Scientist: An aspartate sits in a short loop between two helices of our target, a RelE/ParE family toxin from Clostridiaceae. An antibody Fv is modelled against that loop and its surroundings.

The target is MQVPTYKTGGGKDIIREFLDRLDVAESTEGYFILAELKKRGMDFLDSANTRHIENKLREIKFRRHNRIFYVLFDEENIYLLHACKKQKGKAEQQDLDKARKRARMIGRS

The starting Fv is VH: QVQLKESGPDLVQPSQTLSLTCTVSGFSVTSAFIHWVRQPPGKGLEWVGTLFYRGFALYNSALKSRLSISRDTSKNQVFLKLSSLETEDTAMYYCTRIVDDEDGYSPFDYWGQGTSVTVSS VL: DIQMTQTTSSLSASLGDRVTFSCRASQDIYDKLNWYQQKPDGTVKLLIFYASNLYSGVPSRFSGSGSGTDYSLTIANLEQEDFATYFCQQGRGQTITFGSGTKLEIK

Predicted starting complex, target first:
Amino acid sequence: MQVPTYKTGGGKDIIREFLDRLDVAESTEGYFILAELKKRGMDFLDSANTRHIENKLREIKFRRHNRIFYVLFDEENIYLLHACKKQKGKAEQQDLDKARKRARMIGRS
Amino acid sequence: QVQLKESGPDLVQPSQTLSLTCTVSGFSVTSAFIHWVRQPPGKGLEWVGTLFYRGFALYNSALKSRLSISRDTSKNQVFLKLSSLETEDTAMYYCTRIVDDEDGYSPFDYWGQGTSVTVSS
Amino acid sequence: DIQMTQTTSSLSASLGDRVTFSCRASQDIYDKLNWYQQKPDGTVKLLIFYASNLYSGVPSRFSGSGSGTDYSLTIANLEQEDFATYFCQQGRGQTITFGSGTKLEIK
Repeated sequence: MQVPTYKTGGGKDIIREFLDRLDVAESTEGYFILAELKKRGMDFLDSANTRHIENKLREIKFRRHNRIFYVLFDEENIYLLHACKKQKGKAEQQDLDKARKRARMIGRS
Repeated sequence: QVQLKESGPDLVQPSQTLSLTCTVSGFSVTSAFIHWVRQPPGKGLEWVGTLFYRGFALYNSALKSRLSISRDTSKNQVFLKLSSLETEDTAMYYCTRIVDDEDGYSPFDYWGQGTSVTVSS
Repeated sequence: DIQMTQTTSSLSASLGDRVTFSCRASQDIYDKLNWYQQKPDGTVKLLIFYASNLYSGVPSRFSGSGSGTDYSLTIANLEQEDFATYFCQQGRGQTITFGSGTKLEIK
């Protein structure tokens, strides 16, 4: 499975930037998730801690407080949109809004 | 109670392979990150590598070509193998684990006592 | 790799003194900075994690501060057992690097 990640206009990989700021345990788990998605695709996703949010937007949860938002177009096509620490209230809404915006931008192609 | 204990030979020759064992109690090696850290005489601490609880290893890039870290989950043991030994590999070798707290911080909270290894002709 | 610099190799102090250890990273480590104590017999213990969090069972005379690239460990009211070597360690991303250590010696 190909696992594209959202990049800013300047070319920053948003997912990798988030993972590289985590400590070693969390960063290693995050990169393990990326590697398992590439290697196992849907077999990995079926066993992962995931949640449906809306439409095609979903999240992977890991190490208690970390979230990776993604869209799953089909069994071979995923796109990672945003990563963040779990937040409450307004801050949680801001992360969801970023993921929604990016999902719409990717869906137009 | 959480404990880690290193064991292995105290004297080895250059070009041989060092084999160390970390025996763990109080938790399962399948639920934690286990690290190897070494300290050459009179020098600071150097990270050697990490065994991820899912079974693969991360290695210090300077040692990666000579290094293998593995486990036996039934014995709750982690192994370090360092091949093509050099005198510069003389050090105290520690195994340690990462604490898992509510905020996801990962410091080394439990350390073994260390095992001394001398690489000499 | 991220280099960790402890420029002072040793400090001398007396019982009851206040001392501060410095640690500098070659790039931002986002508070992924821990402090350890190593006794002369080689035993290593965690003191401070994530720059400023006191590990359980560590006396309150120990404190950590700093952010970005510059971090400090402070010991107030030095006691006999505090004469040891102190290491900082960064753990940002998938890399782990230790400082060279600062030895605290009795005057």

How should I read the results?

Colleague: Every structure and binding outcome here comes from a prediction, with nothing measured. Numbering runs sequentially along each chain. Antibody residues carry VH or VL, and the rest, like that aspartate, Asp23, are the target's. Each mutant is compared with the parent, the best design so far.

Scientist: Take VH arginine 54 to tyrosine with VL glycine 93 to phenylalanine. What do the original residues touch?

Colleague: The arginine forms a salt bridge with Glu29 and rests on Phe32, while the glycine hydrogen-bonds to Leu22 and Val24, backbone to backbone. The mutant is predicted to impair binding severely, and has no reliable pose. A ring may not fit where the backbones meet, though the salt bridge goes too.

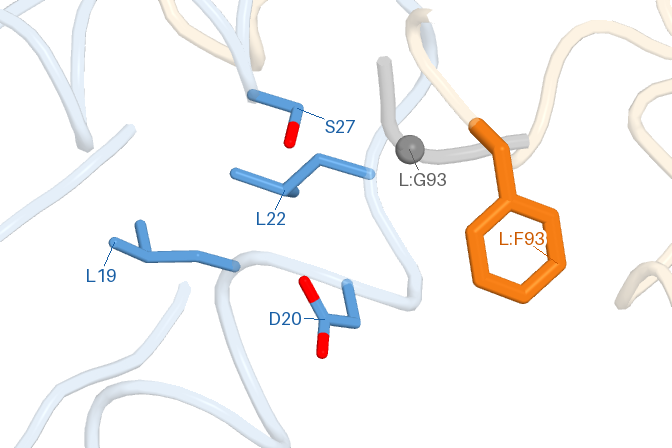
VL glycine 93 to phenylalanine, laid onto the parent's pose near Leu19, Asp20, Leu22 and Ser27, with old side chain gray, new orange and target blue. The close-ups each come from a single predicted structure, whose polar contacts are dashed; some don't hold up in repeat predictions, and the text doesn't count them.

Scientist: What about VH phenylalanine 52 to leucine and VH serine 106 to glutamate?

Colleague: The phenylalanine lies against Thr28, Glu29 and Phe32, and the serine hydrogen-bonds to Asp23. The modelled interaction gets much weaker, leaving the placement uncertain. Glutamate could repel Asp23, and leucine may cover the helix less well.

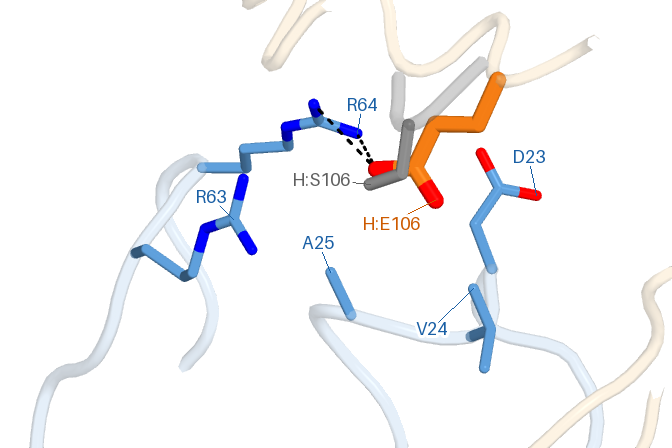
VH serine 106 to glutamate, with Asp23, Val24, Ala25, Arg63 and Arg64.

Scientist: And VH glycine 104 to alanine with VL lysine 32 to serine?

Colleague: The glycine grazes Asp23 and Glu26. The lysine hydrogen-bonds to Arg21's backbone and lies along Leu22 and Asp23. This scores far below the parent, without a dependable pose. Serine plausibly lacks the reach and positive charge that suit this acidic loop, but the alanine could contribute.

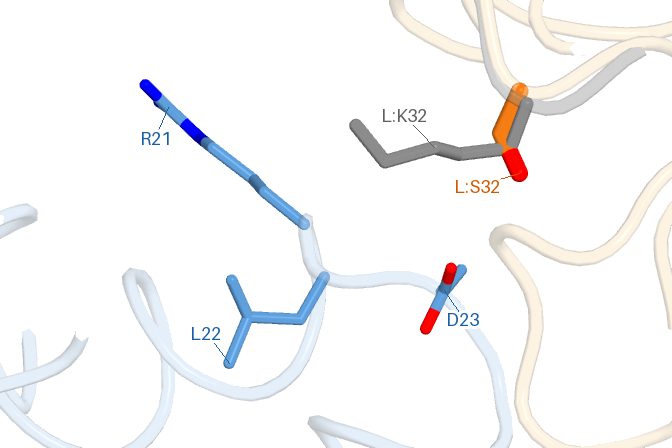
VL lysine 32 to serine, laid onto the parent's pose beside Arg21, Leu22 and Asp23.

Scientist: Suppose we combine VH serine 106 to threonine, VL glycine 91 to threonine and VL glutamine 94 to arginine.

Colleague: The serine bonds to Asp23, and the glycine to Val24's backbone. The glutamine lies across Ser27, Thr28 and Tyr31, hydrogen-bonding to Thr28. Predicted binding is essentially unchanged, so the parent stays. VH Thr106 releases Asp23, but VL Thr91 bonds to it and retains Val24. VL Arg94 keeps the packing without the hydrogen bond, and VL Lys32 loses its bond to Arg21. Gains and losses may cancel.

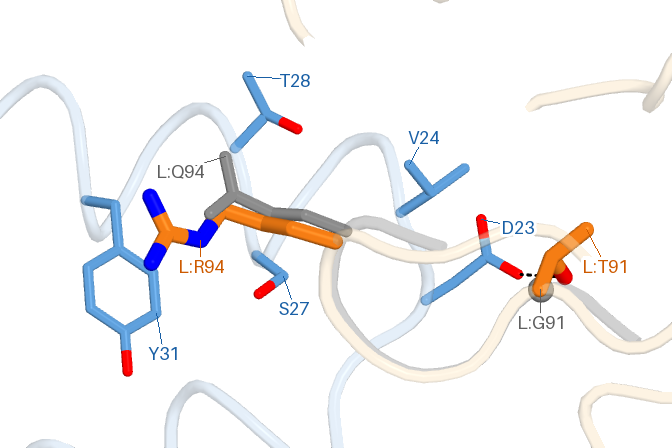
VL glutamine 94 to arginine and glycine 91 to threonine, with Asp23, Val24, Ser27, Thr28 and Tyr31.

Scientist: How about VH serine 106 to isoleucine and VL glutamine 94 to isoleucine?

Colleague: Those residues hydrogen-bond to Asp23 and Thr28, respectively. The pair is predicted to impair binding greatly. VL Ile94 still meets the helix, but VH Ile106 makes no lasting contact, and the pose shifts, breaking VH Arg54's salt bridge. The previous mutant tolerates losing both hydrogen bonds, so shape or greasiness may be the trouble.

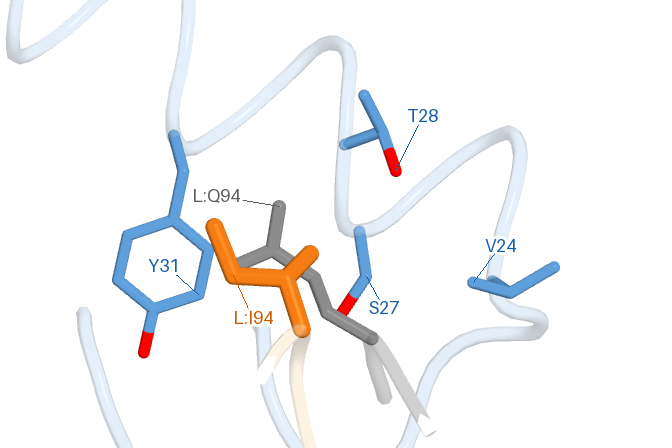
VL glutamine 94 to isoleucine, with Val24, Ser27, Thr28 and Tyr31.

Scientist: What happens with VH tyrosine 53 to phenylalanine, glycine 104 to threonine and serine 106 to threonine?

Colleague: The tyrosine hydrogen-bonds to Glu29, the glycine skims Asp23 and Glu26, and the serine holds Asp23. The modelled interaction gets stronger, and this becomes the parent. VH Phe53 only brushes Arg63, and neither threonine steadily touches the target. VH Phe33 trades Thr28 for Arg63, while VH Phe52 moves from Glu29 and Phe32 to Val24 and Ala25. That reseating may explain the gain, but no single mutation can be credited.

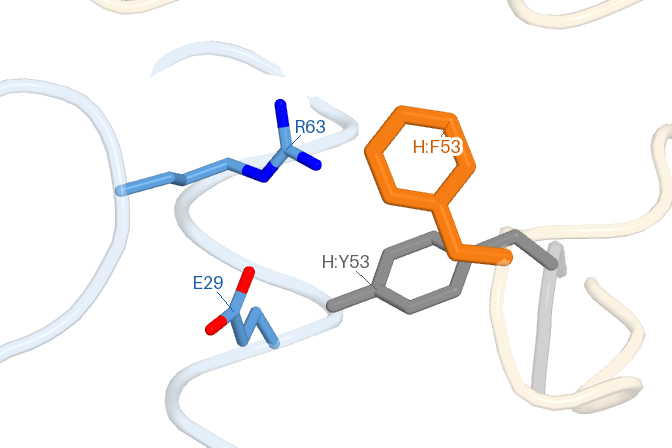
VH tyrosine 53 to phenylalanine, with Glu29 and Arg63.

Scientist: From there, what about VL glycine 93 to alanine and VL glutamine 94 to arginine?

Colleague: The glycine bonds to Leu22's backbone, and the glutamine still spans Ser27, Thr28 and Tyr31. The mutant scores far below its parent and finds no convincing pose. Since the arginine is tolerated in an earlier combination, I suspect the alanine. Even a methyl group may crowd this backbone contact.

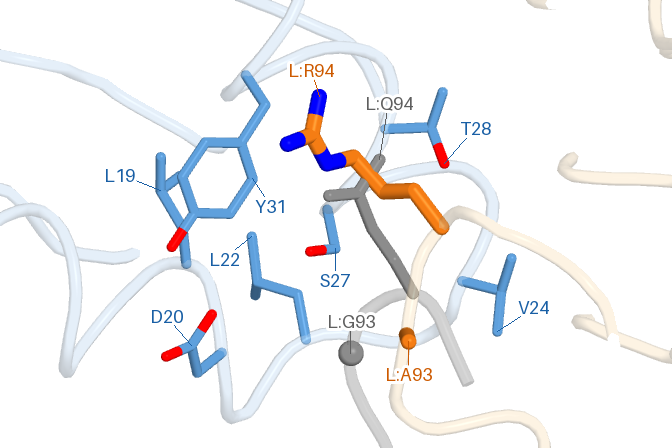
VL glycine 93 to alanine and glutamine 94 to arginine, with Leu19, Asp20, Leu22, Val24, Ser27, Thr28 and Tyr31.

Scientist: Consider VH phenylalanine 53 to glycine with VH arginine 54 to glutamine.

Colleague: The phenylalanine lightly touches Arg63, and the arginine leans on Phe32. These mutations are predicted to impair binding. Neither replacement holds a contact, and VH Asp100 loses Ala25 and its backbone bond to Arg63. The larger side chains may help brace the VH loops against the target.

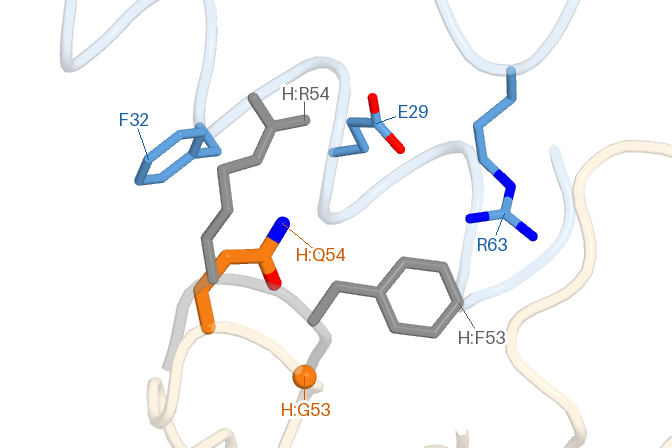
VH phenylalanine 53 to glycine and arginine 54 to glutamine, with Glu29, Phe32 and Arg63.

Scientist: And VH phenylalanine 33 to valine with VL tyrosine 50 to asparagine?

Colleague: The phenylalanine sits against Ala25 and Arg63, and the tyrosine hydrogen-bonds to Asp23 and Arg64. The modelled interaction becomes far weaker. The valine just reaches Ala25, and the asparagine has no steady partner. Both are probably too short to replace the rings.

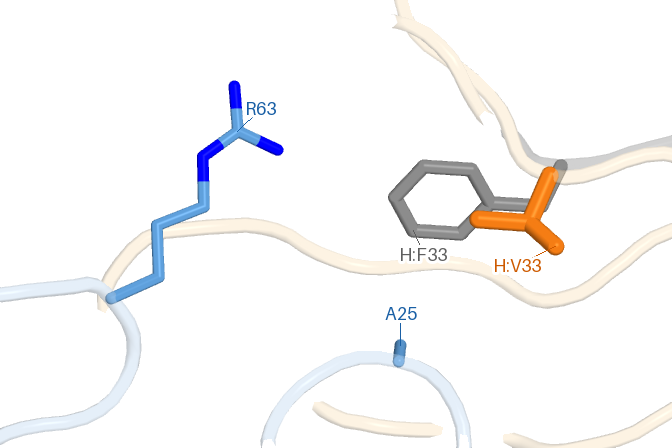
VH phenylalanine 33 to valine, with Ala25 and Arg63.

Scientist: What of VH leucine 58 to tryptophan and VL glycine 93 to isoleucine?

Colleague: The leucine grazes Val24 and Thr28, and the glycine pairs with Leu22's backbone. The mutant falls far below the parent in predicted binding, with no trustworthy pose. Crowding at VL 93 would fit the other substitutions there, although tryptophan may also be too bulky.

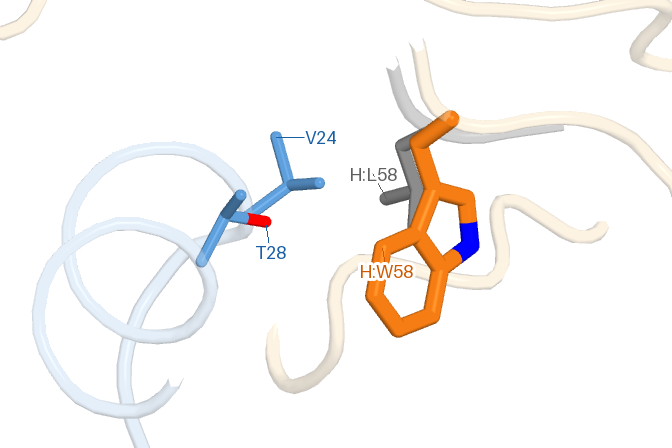
VH leucine 58 to tryptophan, laid onto the parent's pose near Val24 and Thr28.

Scientist: How do VH phenylalanine 56 to valine and VH aspartate 101 to serine fare?

Colleague: The phenylalanine contacts Thr28 and Phe32, while the aspartate only skims Arg64. The pair is predicted to improve binding and is carried forward as the parent. The valine keeps Phe32 alone, and the serine still skims Arg64. These contacts don't explain the gain, though less negative charge might suit a partly acidic site.

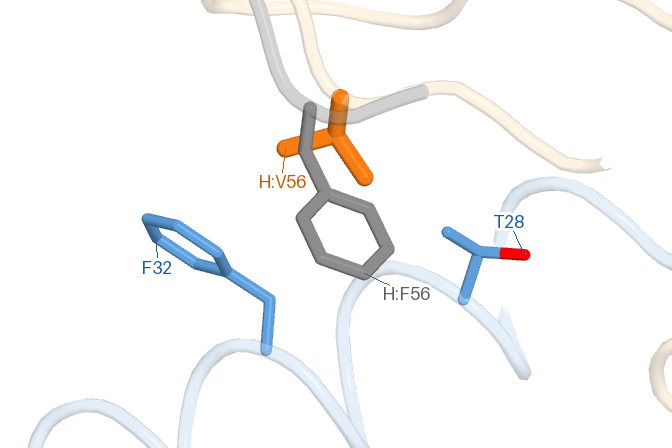
VH phenylalanine 56 to valine, with Thr28 and Phe32.

Scientist: Now take VL alanine 51 to valine, glycine 91 to alanine and glutamine 94 to glutamate.

Colleague: The alanine has no regular contact, the glycine brushes Leu22, Asp23 and Val24, and the glutamine bonds to Thr28. This scores well below the parent, a large drop. VL Val51 stays clear of the target, VL Ala91 bonds to Val24's backbone, and VL Glu94 keeps its packing without the Thr28 bond. VL Tyr50 loses its bond to Arg64, and VL Gly93 trades Asp20 for Val24. A negative charge may sit poorly against this helix.

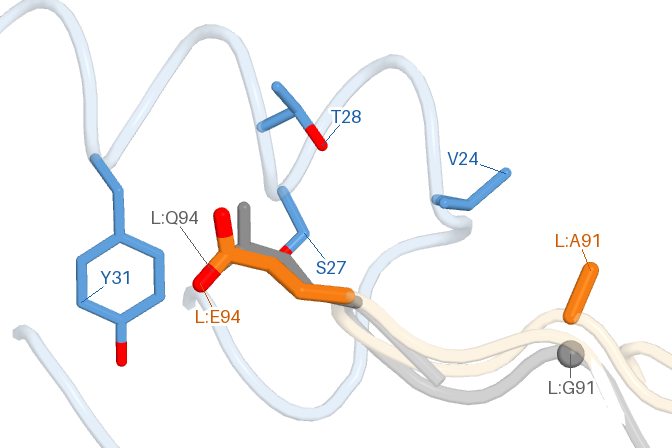
VL glutamine 94 to glutamate and glycine 91 to alanine, with Val24, Ser27, Thr28 and Tyr31.

Scientist: What about VH phenylalanine 52 to leucine with VL glycine 91 to arginine?

Colleague: The ring covers Val24, Ala25 and Thr28, and the glycine lies lightly against the Asp23 loop. The modelled interaction weakens sharply, and no pose is well supported. Arginine may overfill a spot that accepts threonine, but the leucine is also suspect, appearing in another mutant that loses its pose.

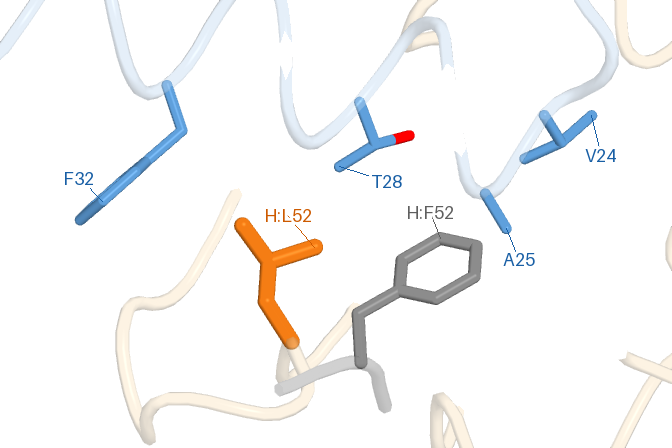
VH phenylalanine 52 to leucine, with Val24, Ala25, Thr28 and Phe32.

Scientist: And VH tyrosine 105 to lysine, together with VL glycine 91 to alanine and VL glutamine 94 to glutamate?

Colleague: The tyrosine rests against Asp23 and Arg64, the glycine grazes the Asp23 loop, and the glutamine holds Thr28. The combination is predicted to impair binding heavily, with the placement unresolved. Lysine could be repelled by Arg64, but the VL mutations may be enough.

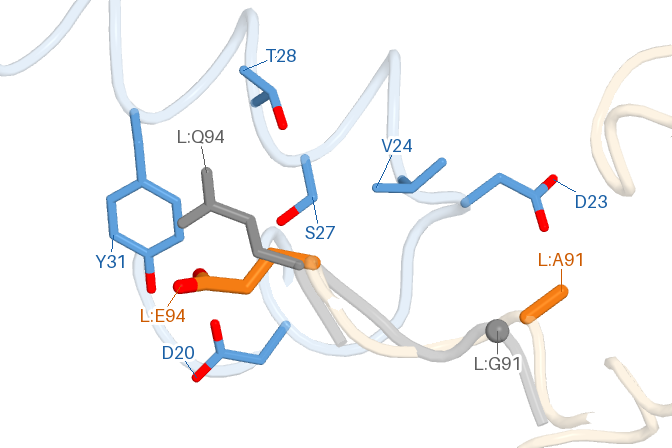
VL glutamine 94 to glutamate and glycine 91 to alanine, laid onto the parent's pose near Asp20, Asp23, Val24, Ser27, Thr28 and Tyr31.

Scientist: What do VL glycine 91 to alanine and glutamine 94 to glutamate do by themselves?

Colleague: They again replace the light touch around Asp23 and the grip on Ser27, Thr28 and Tyr31. The mutant scores far below the parent. The pose shifts, neither new residue keeps a contact, and VH Asp100 loses its backbone bond to Arg63. So this pair suffices for the drop. Given the earlier tolerance of VL Thr91, glutamate seems the likelier cause.

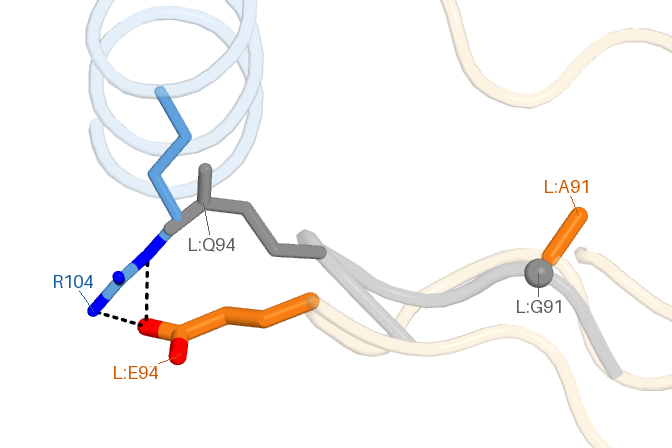
VL glutamine 94 to glutamate and glycine 91 to alanine, with the parent laid onto the new pose and target Arg104 drawn.

Scientist: Which design comes out best overall?

Colleague: The one carrying VH Phe53, Val56, Ser101, Thr104 and Thr106, with VL unchanged. Its predicted binding is far stronger than the start's, and its interface is confidently modelled.

Its sequence is VH: QVQLKESGPDLVQPSQTLSLTCTVSGFSVTSAFIHWVRQPPGKGLEWVGTLFFRGVALYNSALKSRLSISRDTSKNQVFLKLSSLETEDTAMYYCTRIVDSEDTYTPFDYWGQGTSVTVSS VL: DIQMTQTTSSLSASLGDRVTFSCRASQDIYDKLNWYQQKPDGTVKLLIFYASNLYSGVPSRFSGSGSGTDYSLTIANLEQEDFATYFCQQGRGQTITFGSGTKLEIK

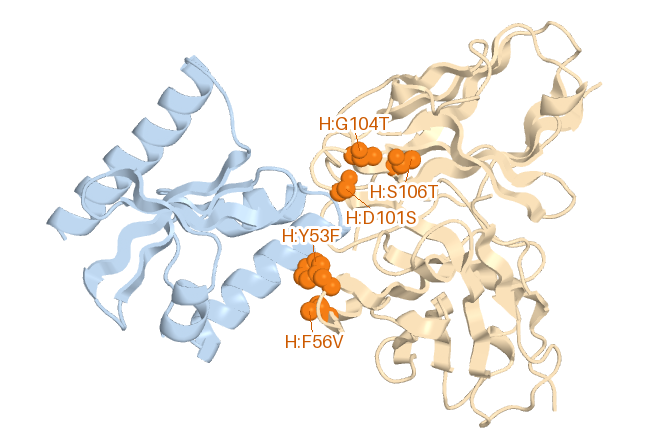
The whole final complex, target pale blue and binder pale orange, with side chains that differ from the start as orange spheres.

Scientist: So what does this target want?

Colleague: The predictions favor close backbone contact with Asp20 and Leu22 through a glycine at VL 93. Around Asp23 and Arg64, they favor VL Lys32 and tyrosines at VL 50 and VH 105, while VH Asp100 forms salt bridges with Arg63 and Arg64. The helix face from Val24 to Thr28 suits aromatic rings at VH 33 and 52 and a long polar side chain such as glutamine at VL 94. Against Phe32, VH Arg54 and a modest valine at VH 56 serve, and VH 106 needs no bond to Asp23.

The predictions argue against any side chain at VL 93, great bulk at VL 91, negative charge at VL 94 or VH 106, and shrinking the rings at VH 33, VH 52 and VL 50. Because the mutations come in groups, each preference remains an inference.